Reading the interface between a minibinder and a DUF4326 domain-containing protein

Our starting design is a 94-residue minibinder that lays its first two helices, and the loop between them, against a mostly helical face of its target, a DUF4326 domain-containing protein. Every structure and outcome here is a model's prediction, plausible but untested by experiment.

The target sequence: MCEVVNKKHEPYDVYIGRGSKWGNPFVIGRDGTREEVIAKYRVWLWQEIKAERITWHDLTSLEGKRLGCFCKPLPCHGDVIKSAMCWAFSL

The starting design: SLPERARKFVKKGKKFVKKIPDGEKFSFLKFVAMVLIKFMPESGLSEEEKKEYRKKAVKASKEELIELLEKVAEKLSPEFREIVEEVIEEIKES

Predicted starting complex, target first:
Amino acid sequence: MCEVVNKKHEPYDVYIGRGSKWGNPFVIGRDGTREEVIAKYRVWLWQEIKAERITWHDLTSLEGKRLGCFCKPLPCHGDVIKSAMCWAFSL
Amino acid sequence: SLPERARKFVKKGKKFVKKIPDGEKFSFLKFVAMVLIKFMPESGLSEEEKKEYRKKAVKASKEELIELLEKVAEKLSPEFREIVEEVIEEIKES
């Protein structure tokens, strides 16, 4: 398991915000509501995985890590990363 | 157990496929199938054969992928065969 933390409030191990390979390219407001942006990120992340720009090793390496964002406790792209990691780690 | 983990992998994949555009569904399910072939240790397939099946899958049409997966399923243990057959059914519906 990994967890998503707000880097302003807690120590973190891996930065997942903009500028990182995990960064969300979609902007709330511009690209939709919070939920719509998260849905767009879900499709985007899957394309990155399929293209091997984000590898299976990248995903499984997040096991036990705290993922640092600016968004928690609000829902964010980090929730999608956690789901993808759990999916990859299931095998 | 590995069959239990493979079932969870497919179950999560089925939930995901419902949340993506129709035009992405086949491509996603093909990816799921390729991952399953890669990680199945209880096949009558050598690692070389697994690589060949995955290479064929990359460019396969829906019908070609279904035929390929049916051949793979015939070589699997009953537990893994059932899992692959579930993926085949999802592909048919995509």

The binder's Phe9, Phe16, Phe28 and Phe31 gather around the target's Trp46, Trp56 and Trp87. Nearby, binder Glu24 and Ser27 hydrogen-bond to target Gln47 and Lys50, respectively. This design is the current lead, and replacements are carried forward only when they improve on the lead.

Does leucine in place of Gly13, with arginine in place of Ser27, favour predicted binding or disfavour it? Prediction: Strongly disfavours it. Gly13 grazes target Trp87 and Ser27 bonds to target Lys50, but with both enlarged the binder has no reliable placement. Crowding at either site could be responsible.

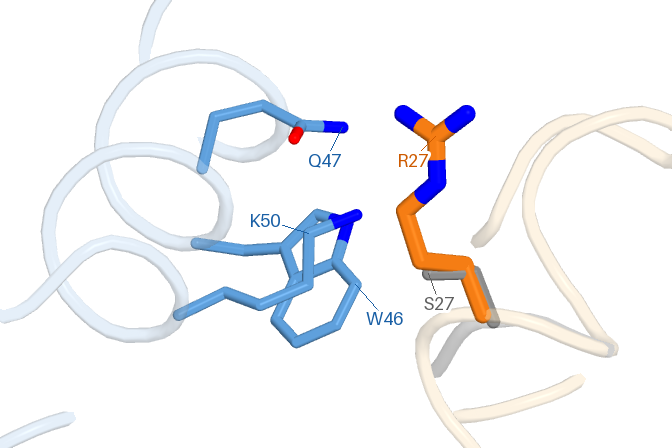
Arginine (orange) in place of Ser27 (gray), overlaid on the earlier pose, with target Trp46, Gln47 and Lys50 (blue). Only one of the repeated predictions is pictured each time, with dashes for its possible hydrogen bonds; some don't hold up in repeat predictions, and the text doesn't count them.

With asparagine in place of Arg5 and threonine in place of Ser27, is modelled binding better than the current lead's, worse, or the same? Prediction: Far worse. Arg5 rests against target Ser90 in the lead, whereas the new complex is uncertain. Threonine keeps a hydroxyl, so the old contacts offer no clear explanation.

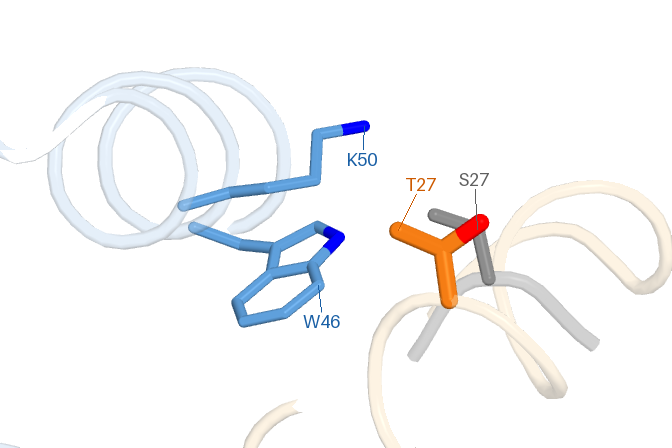
Threonine in place of Ser27, beside target Trp46 and Lys50.

Does arginine in place of Glu24, with histidine in place of Phe31, impair predicted binding? Prediction: Yes, severely. No dependable arrangement emerges. One replacement reverses the charge of target Gln47's partner; the other puts a polar ring where Phe31 meets the target's hydrophobic Trp46, Ile49, Trp56 and Trp87. Either could be costly.

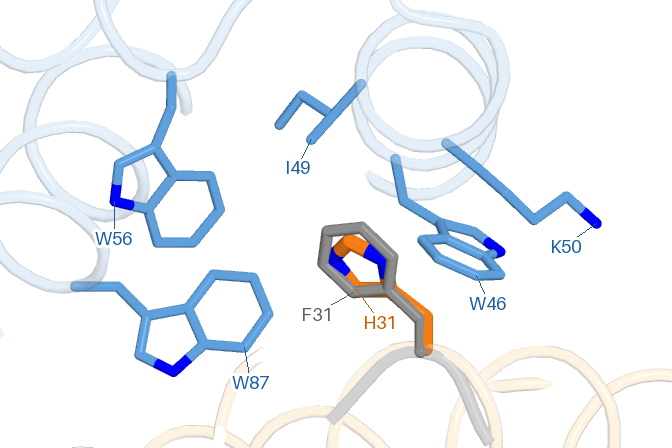
Histidine in place of Phe31, overlaid on the earlier pose, with target Trp46, Ile49, Trp56 and Trp87.

Is it correct to expect that glutamine in place of Gly13 outperforms the current lead? Prediction: Incorrect; it underperforms badly. This replacement alone leaves the docking uncertain. Glycine only brushes target Trp87, so its value probably lies in leaving room for that ring.

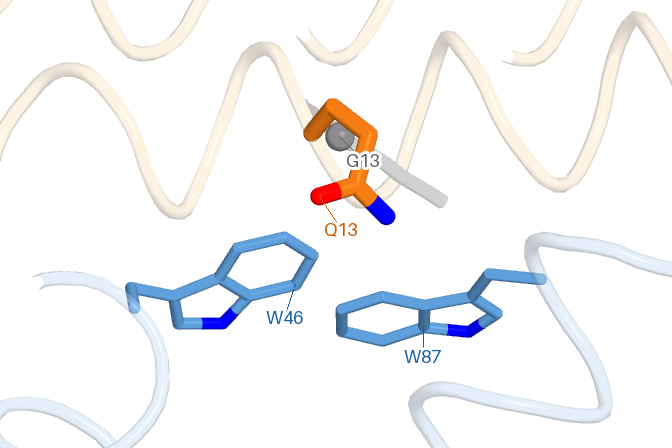
Glutamine in place of Gly13, near target Trp46 and Trp87.

Does leucine in place of Ala6, with serine in place of Phe9, favour computed binding or disfavour it? Prediction: Heavily disfavours it. Ala6 skims target Leu91, while Phe9 lies against target Trp56, Trp87 and Leu91. The variant finds no convincing fit, perhaps from losing the ring, perhaps from leucine's added bulk.

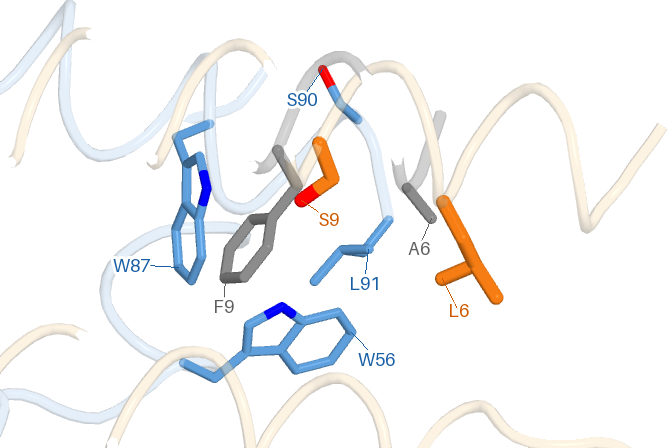
Serine in place of Phe9 and leucine in place of Ala6, with target Trp56, Trp87, Ser90 and Leu91.

Can you tell me whether tyrosine in place of Lys19, with methionine in place of Phe31, is better, worse, or the same? Prediction: Much worse. Removing Lys19's positive charge beside target Arg42 should ease repulsion, yet the binder cannot be placed reliably. Flexible methionine may substitute poorly for a flat ring, or tyrosine may not fit.

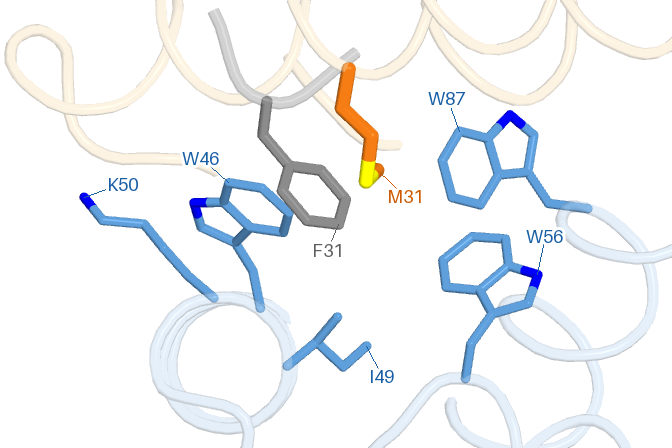
Methionine in place of Phe31, with target Trp46, Ile49, Trp56 and Trp87.

Does isoleucine in place of both Phe16 and Val32 impair modelled binding? Prediction: Yes, greatly. In the lead, Phe16 meets target Arg42 and Trp46, and Val32 meets target Trp87; the variant's position is unresolved. Both sites stay hydrophobic, which suggests a problem of shape, though we cannot say where.

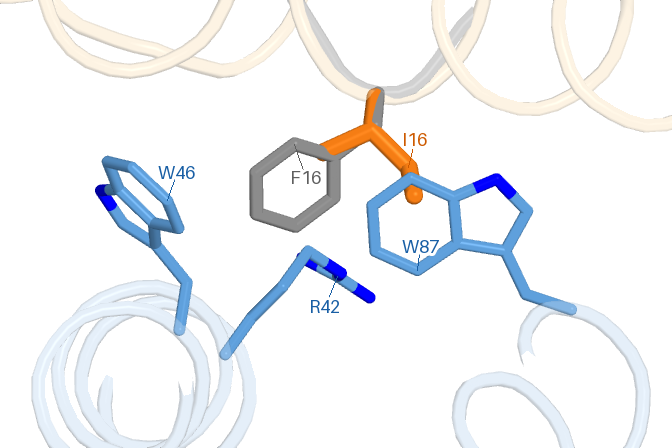
Isoleucine in place of Phe16, overlaid on the earlier pose, with target Arg42, Trp46 and Trp87.

Is it correct to expect that isoleucine in place of Phe16, with methionine in place of Phe28, beats the current lead? Prediction: Incorrect; it falls far short. Both original rings touch target Trp46, and Phe28 also reaches target Trp87. Without them no trustworthy complex appears, but the blame cannot be divided.

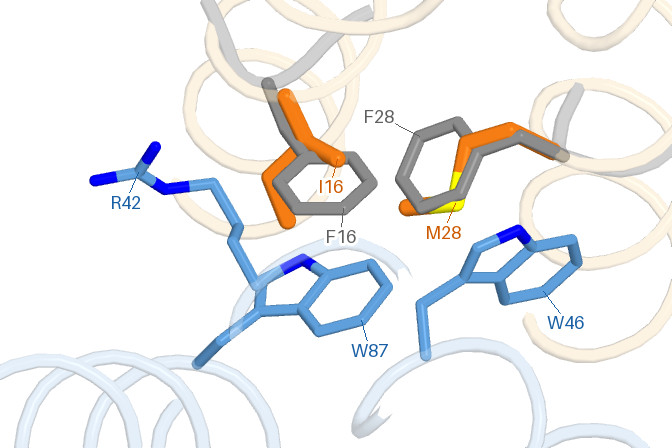
Methionine in place of Phe28 and isoleucine in place of Phe16, overlaid on the earlier pose, with target Arg42, Trp46 and Trp87.

Does asparagine in place of Gly13, with lysine in place of Glu24, favour predicted binding or disfavour it? Prediction: Sharply disfavours it. The placement again becomes doubtful. Asparagine may crowd target Trp87, as we suspect glutamine does, while lysine may disturb the bond to target Gln47 and repel target Lys50.

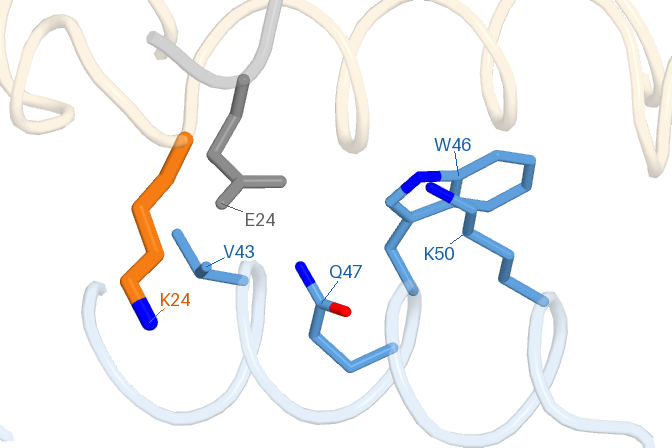
Lysine in place of Glu24, with target Val43, Trp46, Gln47 and Lys50.

With glutamate in place of Phe16 and valine in place of Phe31, is computed binding better, worse, or the same? Prediction: Far worse. The rings against target Trp46 give way to a charge and a short branch, and no settled interface results. Lost hydrophobic cover is a plausible cause.

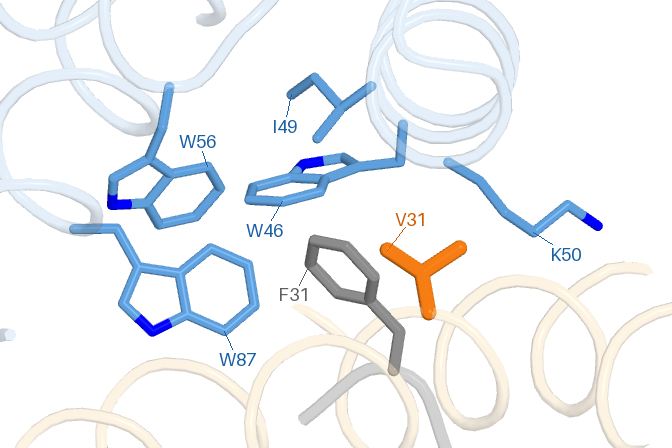
Valine in place of Phe31, with target Trp46, Ile49, Trp56 and Trp87.

Does histidine in place of Lys12, with leucine in place of Ile20, impair predicted binding? Prediction: No, it improves greatly, and this design becomes the current lead. His12 keeps lysine's contact with target Trp87 and adds Cys86. In the binder's loop, Ile20 hardly reaches target Val43, whereas Leu20 nestles against Arg42, Val43 and Trp46. Either closer fit could explain the gain.

Other contacts shift too. Binder Phe9's backbone hydrogen bond moves from target Trp87 to Ser90, binder Phe16 leaves target Trp46 for Val80 and Ala84, and binder Ser27 releases target Lys50, so that bond appears dispensable.

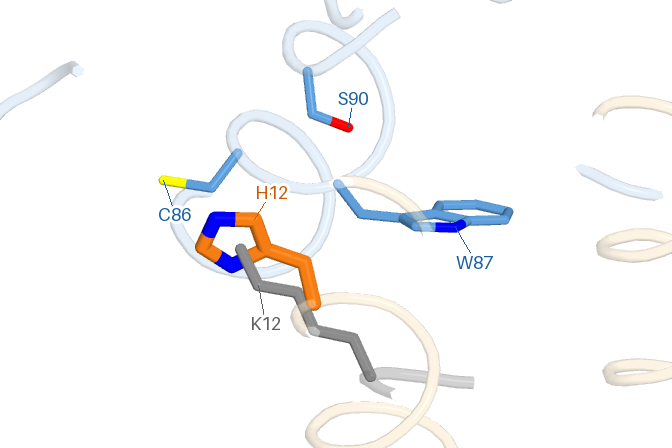
Histidine in place of Lys12, with target Cys86, Trp87 and Ser90.

Is it correct to expect that aspartate in place of Phe16 outperforms the current lead? Prediction: Incorrect; it does much worse. Packing against target Arg42, Val80, Ser83 and Ala84 gives way to a hydrogen bond with Ser83. Binder Leu20 and Glu24 also stop pressing on target Trp46. The new bond probably cannot repay putting a charge in a largely nonpolar site.

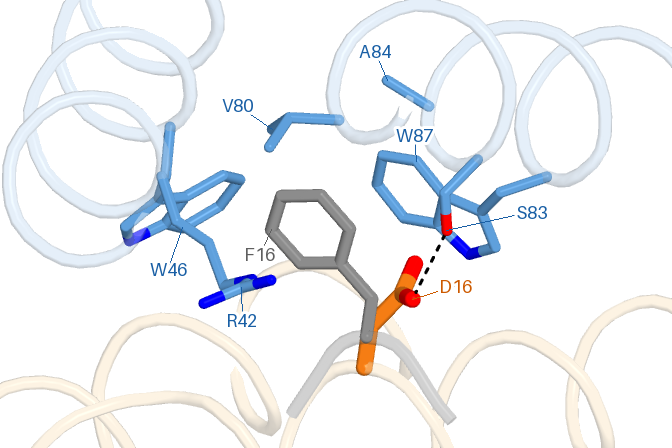
Aspartate in place of Phe16, with target Arg42, Val80, Ser83 and Ala84.

Does isoleucine in place of Phe16, by itself, favour modelled binding or disfavour it? Prediction: Favours it, giving us a new lead. Ile16 exchanges the ring's contacts for target Trp87, although binder Leu20 loses target Trp46. A compact hydrophobe may fit better here. The earlier losses involving Ile16 may therefore reflect its companion replacements, or the absence of His12 and Leu20.

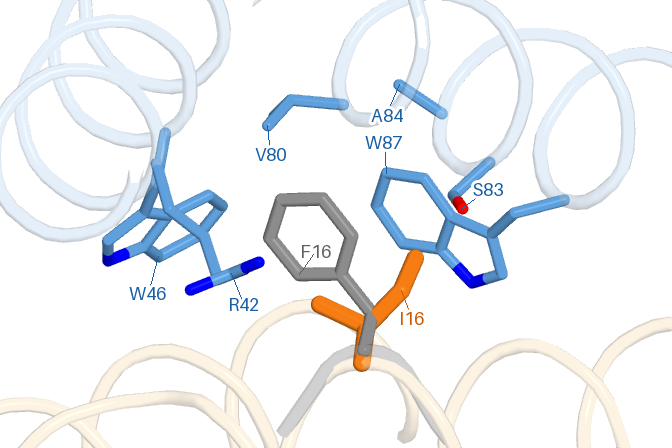
Isoleucine in place of Phe16, with target Arg42, Val80, Ser83, Ala84 and Trp87.

Can you tell me whether serine in place of Ile16, with tryptophan in place of Lys19, is better, worse, or the same? Prediction: Much worse. Ser16 makes no lasting contact where isoleucine meets target Trp87, and Trp19 leans on target Arg42 as lysine does. Binder Phe9, His12 and Leu20 all give up contacts, and a new salt bridge from binder Glu24 to target Lys50 apparently cannot compensate.

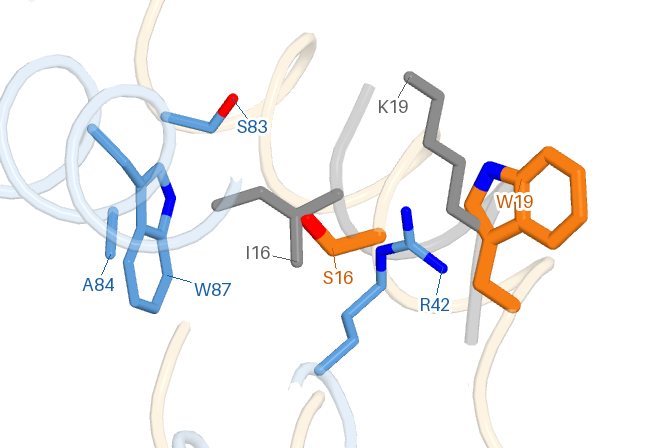
Serine in place of Ile16 and tryptophan in place of Lys19, with target Arg42, Ser83, Ala84 and Trp87.

Does isoleucine in place of Phe9, with leucine in place of Val32, impair computed binding? Prediction: Yes, severely. Both original residues press against target Trp87, and the variant has no credible docking. Hydrophobic character alone seems insufficient for at least one of these sites.

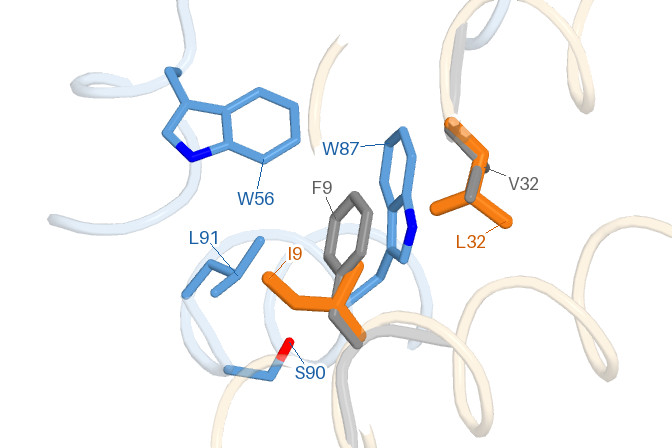
Isoleucine in place of Phe9 and leucine in place of Val32, overlaid on the earlier pose, with target Trp56, Trp87, Ser90 and Leu91.

Is it correct to expect that isoleucine in place of Val35, with lysine in place of Phe39, outperforms the current lead? Prediction: Correct; it does, and both replacements stay. In the lead's second helix, Val35 only grazes target Leu91, whereas the larger Ile35 reaches target Trp56. Lys39 keeps phenylalanine's contact with target Leu91, presumably through its hydrocarbon stem. Binder Phe31 regains target Ile49, while binder Ser27 loses a hydrogen bond to target Trp46. Fuller packing may explain the gain, though neither replacement is tested alone.

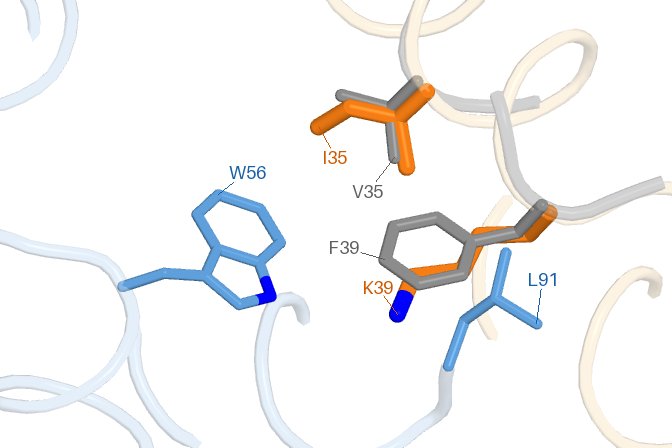
Isoleucine in place of Val35 and lysine in place of Phe39, with target Trp56 and Leu91.

This design is the best of the series, with a confidently modelled interface and predicted binding far better than the start's. It carries His12, Ile16, Leu20, Ile35 and Lys39: SLPERARKFVKHGKKIVKKLPDGEKFSFLKFVAMILIKKMPESGLSEEEKKEYRKKAVKASKEELIELLEKVAEKLSPEFREIVEEVIEEIKES

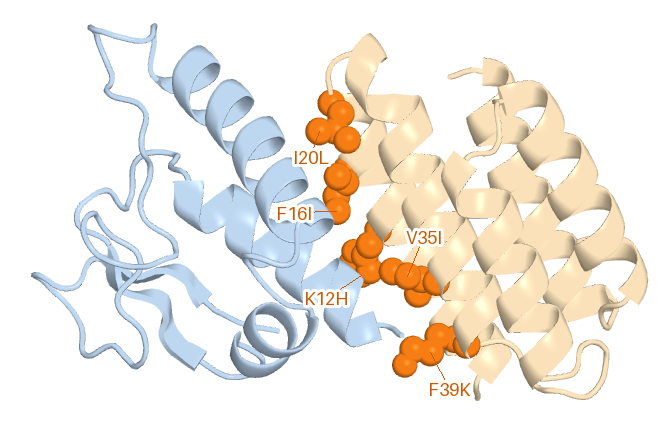
The final complex, with the target pale blue, the binder pale orange and side chains that differ from the start as orange spheres.

So what does this target want? The predictions favour closely fitted hydrophobic cover for its Trp46, Trp56 and Trp87. On the binder, that means phenylalanines at 9, 28 and 31, valine at 32, isoleucine at 16 and glycine at 13, probably to leave room. Around that core they favour His12 together with Leu20, reaching target Cys86 and Val43, and Ile35 together with Lys39, reaching target Trp56 and Leu91. Binder Glu24 supplies hydrogen bonds to target Trp46 and Gln47.

The predictions argue most directly against glutamine at 13 and aspartate at 16, suggesting that we avoid bulk at the former and polar groups at the latter. Replacing the rings at 9, 28 or 31 also looks risky, even with other hydrophobes, although that warning rests entirely on paired replacements.